The target is an excisionase family DNA binding domain-containing protein from Fusobacterium, possibly just one domain of it. Its sequence is: MLEKYPDILKVPEISQILRIGIQKVYKLLKSGEIKNKKIGNLYFISKEDLIKYIRGNKTKNSSSLSIKEKRDESKI

The binder is a nanobody, which starts as: EVQLVESGGGLVQAGGSLRLFCAASGFDADIYNMAWLRQAPGKRREWVALIDFLDGTEYADSVKDRFTISRDNAKNTVSLQMNSLKPEDTAIYFCARLRKGRIDLWGQGTQVTVSS

The site takes in the target's helical residues K24, K27, L28, Y53 and N57, the loop residue E33, and a polar loop running from K58 to S66. Numbering is sequential along each chain, with no antibody scheme applied. All structures and outcomes here come from computation, not from measurement.

What does F53Q do, given that this CDR2 phenylalanine lies against target Y53 and N57 and hydrogen-bonds through its backbone to target K24?

Result: The variant ranks about level with the starting design, which remains the current lead. Its placement is uncertain, so the glutamine's contacts are unknown.

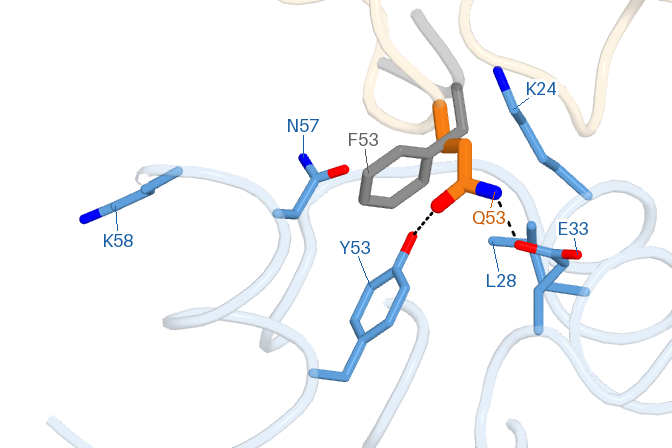
F53Q is shown with the old side chain gray, the new one orange, and target residues including K24, Y53 and N57 blue. In every panel, a dashed line is a polar contact in that particular model; a bond that most other predictions lack is treated as absent in the text.

In CDR1, Y32 rests against target E33 and hydrogen-bonds to it. How does Y32K fare?

Result: It ranks lower, with no dependable pose. Lysine could in principle pair with glutamate, but charge alone seems a poor substitute for the ring and hydroxyl.

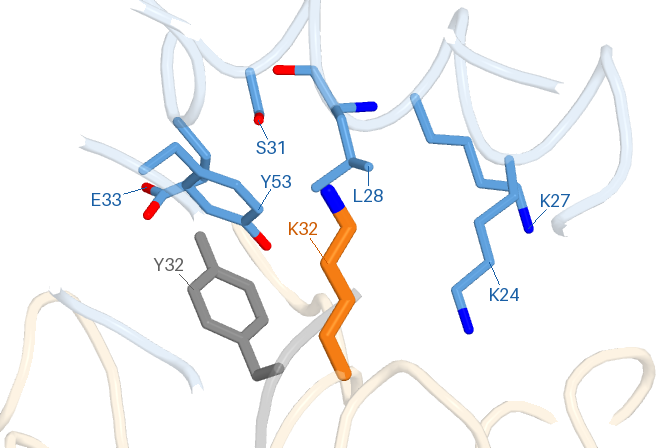
Y32K is overlaid on the earlier pose, near target K27, S31 and E33.

What about D52E + R99H, where binder D52 grazes target T59 and R99, in CDR3, forms a salt bridge with target E33?

Result: The pair ranks lower and cannot be placed reliably. Histidine, shorter and mostly neutral, probably gives up the salt bridge, though either replacement could be responsible.

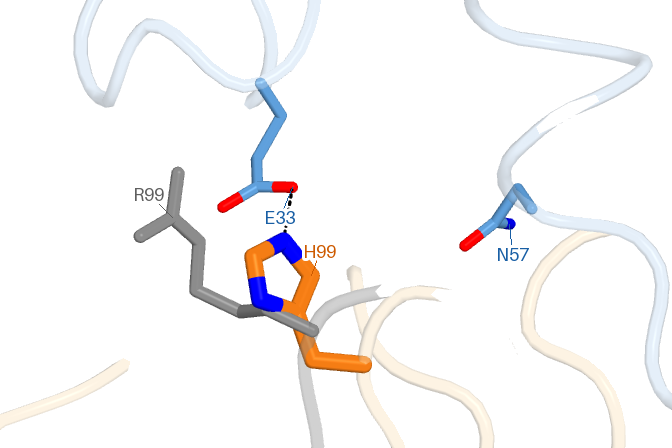
R99H appears with target E33 and N57.

How does Y32S compare, putting a small side chain where tyrosine meets target E33?

Result: This variant ranks lower, and its pose is unresolved. Serine keeps a hydroxyl but is probably too short to deliver it to the same spot.

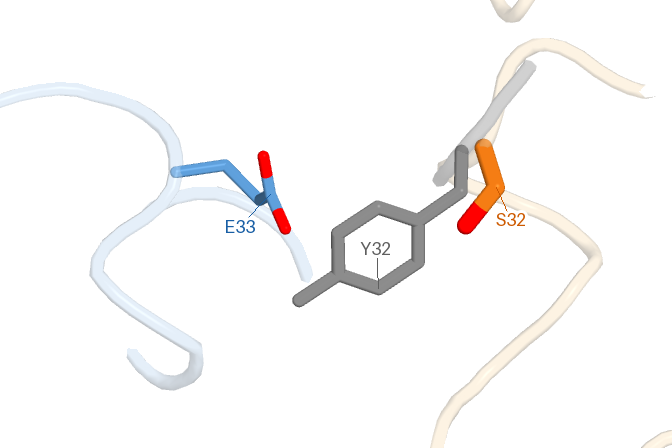
Y32S is drawn beside target E33.

Binder I31 sits against target K24, K27 and L28, and L50 against target T59. What follows from I31L + L50W?

Result: A lower rank follows, without a trustworthy pose. Altered branching or tryptophan's bulk may spoil the fit, but the two effects cannot be separated.

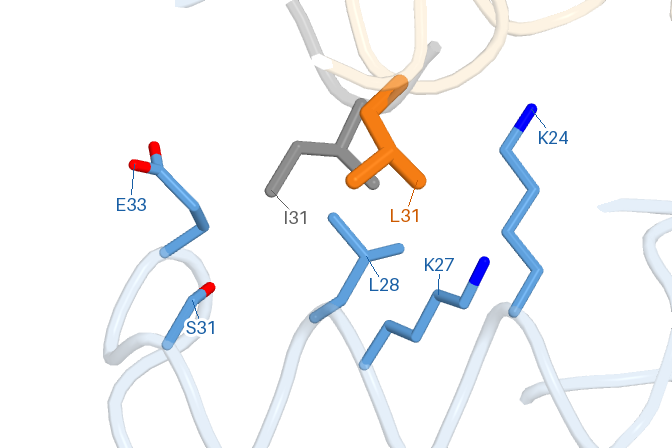
I31L is shown with target K24, K27 and L28.

In CDR2, L54 brushes target L18 and I20, while E58 lies along target N61 and S62. What does L54T + E58Q do?

Result: It ranks higher and becomes the current lead. In a shifted pose, T54 rests on target I20, and Q58 hydrogen-bonds to the backbone of target T59 while contacting K60 and N61. Glutamine can donate hydrogen bonds, unlike glutamate, which may suit this exposed backbone, but neither replacement can be credited alone.

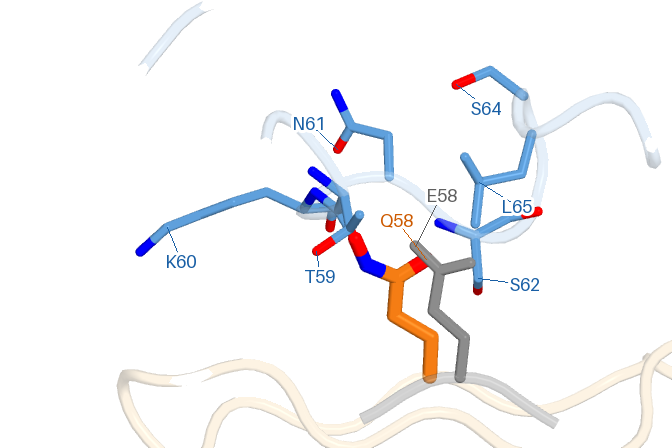
E58Q appears beside the target loop, including T59, K60, N61 and S62.

K100 in CDR3 makes only glancing contact with target G56 and N57. How does K100W fare?

Result: The variant ranks far higher, and W100 is carried forward. Tryptophan lies against target K52, Y53, G56 and N57, with a backbone hydrogen bond to N57. Its broad ring probably covers helix surface left open by the glycine. Elsewhere, binder D52 gains a salt bridge to target K58, which binder F53 and T54 now also touch.

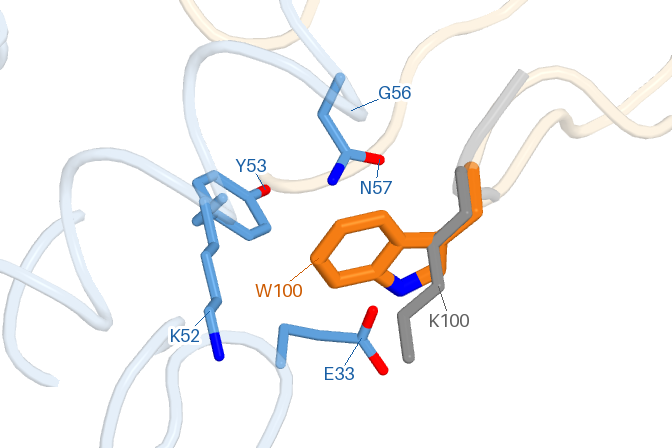
K100W is shown with target K52, Y53, G56 and N57.

What happens with N33H, where the CDR1 asparagine hydrogen-bonds to the backbone of target N57?

Result: It ranks far lower. Histidine keeps that bond and adds contact with target N57 and T59, but the pose moves, breaking the D52 salt bridge to target K58 and parting F53 from target N57 and K58. The larger ring may displace its neighbours.

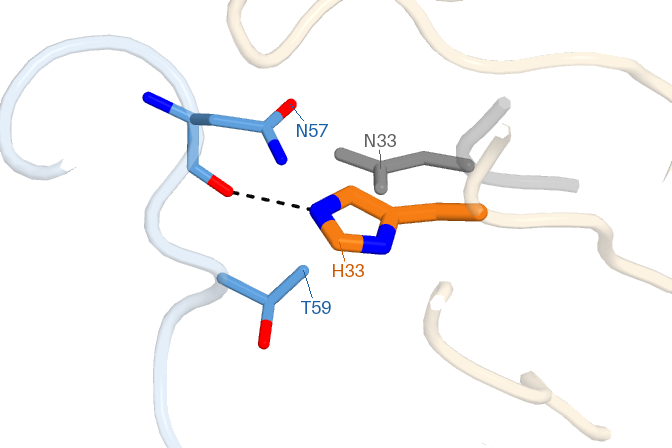
N33H appears with target N57 and T59.

And R99L, at the arginine that pairs with target E33?

Result: This ranks far below the current lead. Leucine hardly reaches E33, the binder shifts, and D52 loses its salt bridge to target K58. The charge pair probably helps anchor the pose, which also fits the earlier variant containing R99H.

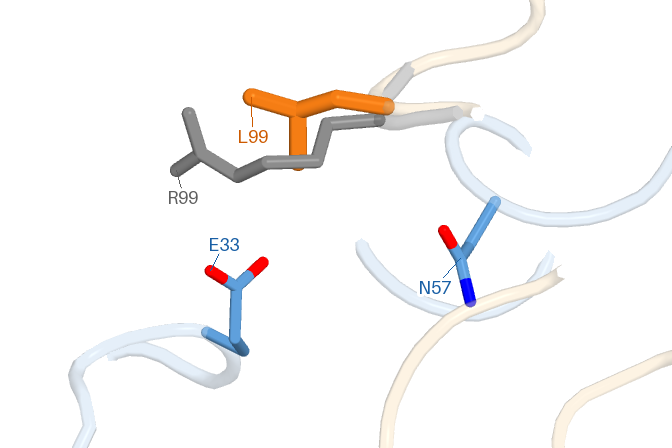
R99L is drawn with target E33 and N57.

D55 in CDR2 only skims target K24. What does D55I bring?

Result: The variant ranks far lower and has no reliable placement. So faint a contact does not explain the drop, though aspartate may support the loop's turn or complement nearby positive charge.

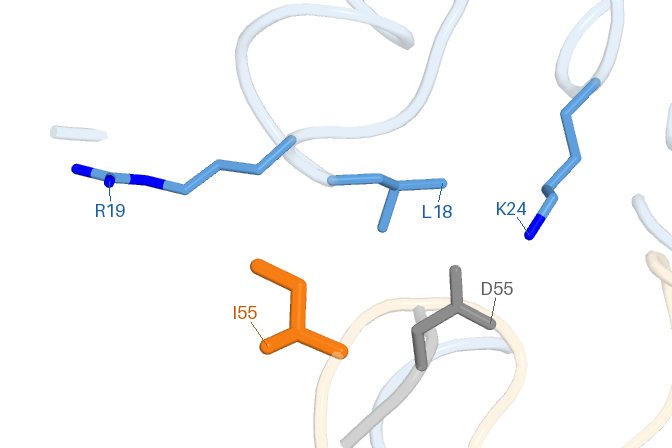
D55I is overlaid on the earlier pose, with target L18, R19 and K24.

Binder G56, in CDR2, has no consistent contact with the target. How does G56N compare?

Result: It ranks higher and joins the current lead. Asparagine hydrogen-bonds to target T59 and the backbone of K60, while binder D52 gains a bond to the T59 backbone and F53 reaches target L28. A short amide seems well suited to bridging the gap to this polar loop.

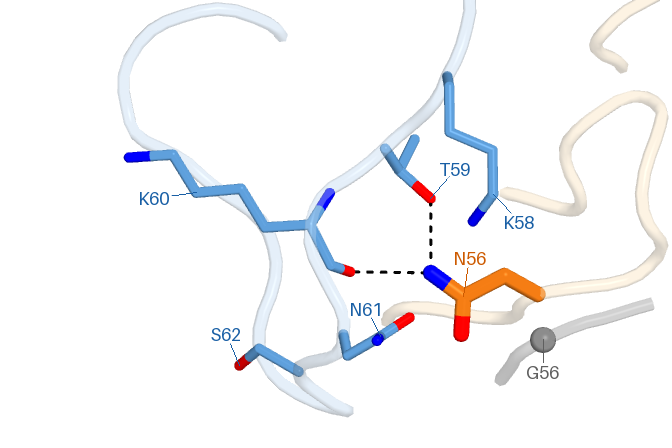
G56N is shown beside target residues K58 to S62.

What about Y59R, where the binder's backbone hydrogen-bonds to the backbone of target S63 and L65?

Result: The rank is essentially unchanged, so the current lead keeps tyrosine. Arginine makes only slight contact with S63, suggesting that this backbone pairing contributes little.

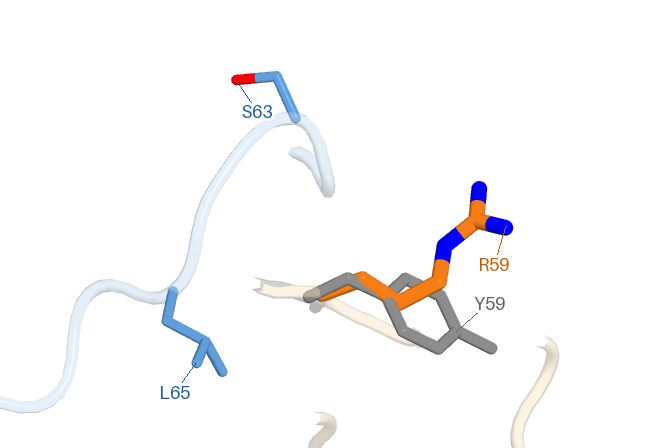
Y59R appears with target S63 and L65.

Binder F53 now contacts target L18, L28, Y53, N57 and K58, and N56 bonds to target T59 and K60. What does F53Q + N56D do?

Result: Together they rank far lower. The pose shifts, and Q53 keeps the backbone bond to target K24 but trades the ring's contacts for a hydrogen bond to target Y53. D56 finds no steady partner, and binder D52 lets go of target T59. F53Q alone made little difference earlier, which points toward N56D, but the ring has since gained contacts, so both may matter.

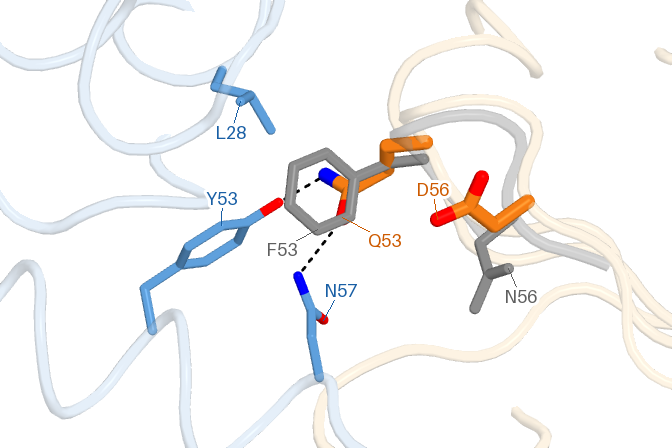
F53Q + N56D is shown with the old binder overlaid on the new pose, near target L28, Y53 and N57.

How does D55Y fare, setting an aromatic ring where aspartate lightly meets target K24?

Result: It ranks far lower, with the pose left in doubt. As with isoleucine, losing a small acidic residue is a plausible cause.

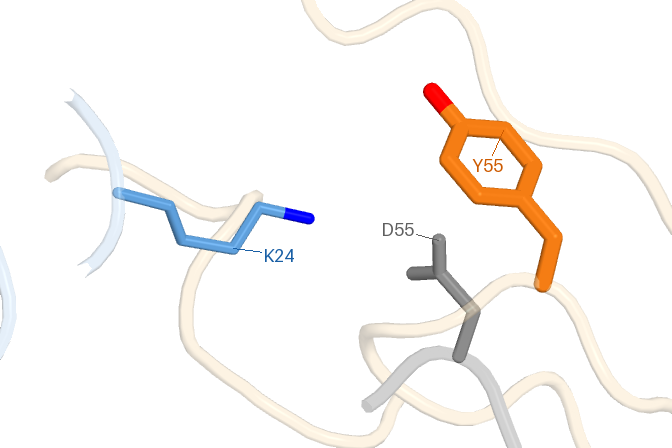
D55Y is drawn beside target K24.

What follows from Y32F + D55M, changing the tyrosine bonded to target E33 and the aspartate near target K24?

Result: The rank is far lower. In a shifted pose, F32 still touches E33 but cannot hydrogen-bond to it, and M55 has no lasting contact. Other replacements at each position also ranked lower, so either could contribute.

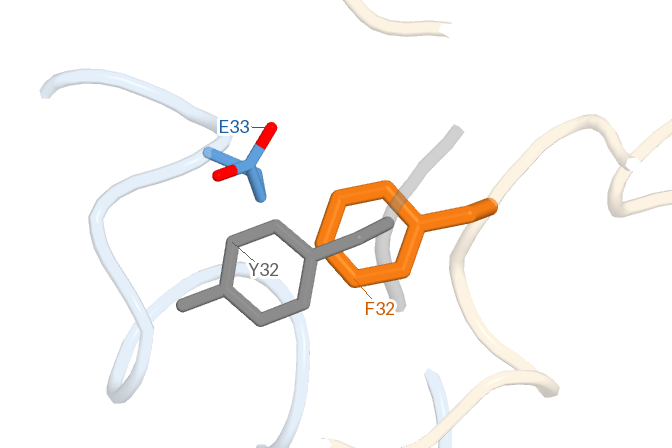
Y32F appears with target E33.

D30 in CDR1 forms salt bridges with target K24 and K27. What does D30T do?

Result: The variant ranks far lower. Threonine offers only a backbone hydrogen bond to K24, and the loss of negative charge beside these lysines is the likely cost.

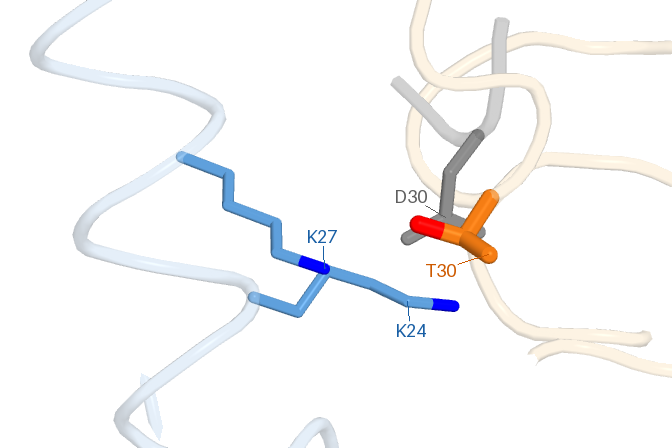
D30T is shown with target K24 and K27.

How does I31V compare, trimming a carbon from the side chain that rests on target K27 and L28?

Result: It ranks far lower. Valine touches the same residues, so its own contacts do not explain the drop. Indirect changes may matter: binder R71 approaches the like-charged target K24 and N56 loses its bond to target K60, although D55 gains a salt bridge to K24.

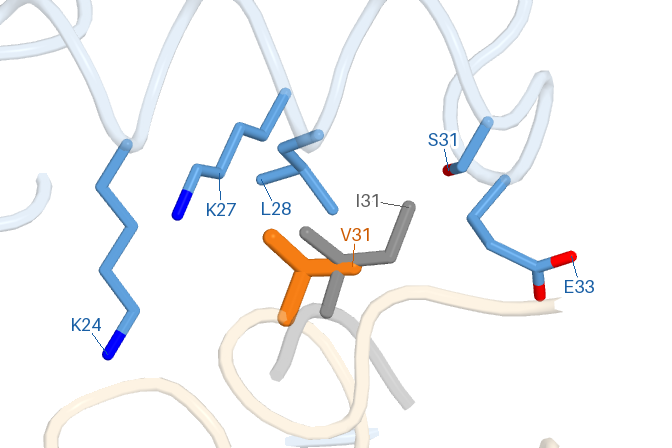
I31V appears with target K24, K27 and L28.

The best design overall carries L54T + G56N + E58Q + K100W. It ranks far higher than the start, and its interface is predicted with confidence. Its sequence is: EVQLVESGGGLVQAGGSLRLFCAASGFDADIYNMAWLRQAPGKRREWVALIDFTDNTQYADSVKDRFTISRDNAKNTVSLQMNSLKPEDTAIYFCARLRWGRIDLWGQGTQVTVSS

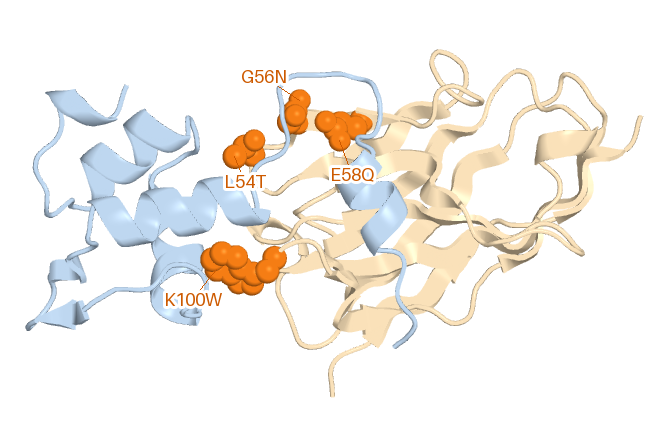
The whole final complex shows the target in pale blue, the binder in pale orange, and side chains that differ from the start as orange spheres.

For this target, the predictions favor a binder that matches charges, with aspartates at 28 and 30 facing target K24 and K27, D52 facing target K58, and R99 joining Y32 at target E33. Against the target's helices they favor nonpolar surface: isoleucine at 31, a broad tryptophan at 100 and, less certainly, phenylalanine at 53. Along target N57 to S62 they favor neutral hydrogen-bonding side chains, namely N33, N56 and the jointly introduced T54 and Q58.

The predictions disfavor removing the charges at binder positions 30 and 99, replacing Y32, enlarging N33 to histidine, or reshaping I31. They also disfavor larger, more hydrophobic residues in place of D55, even though it makes little direct contact with the target.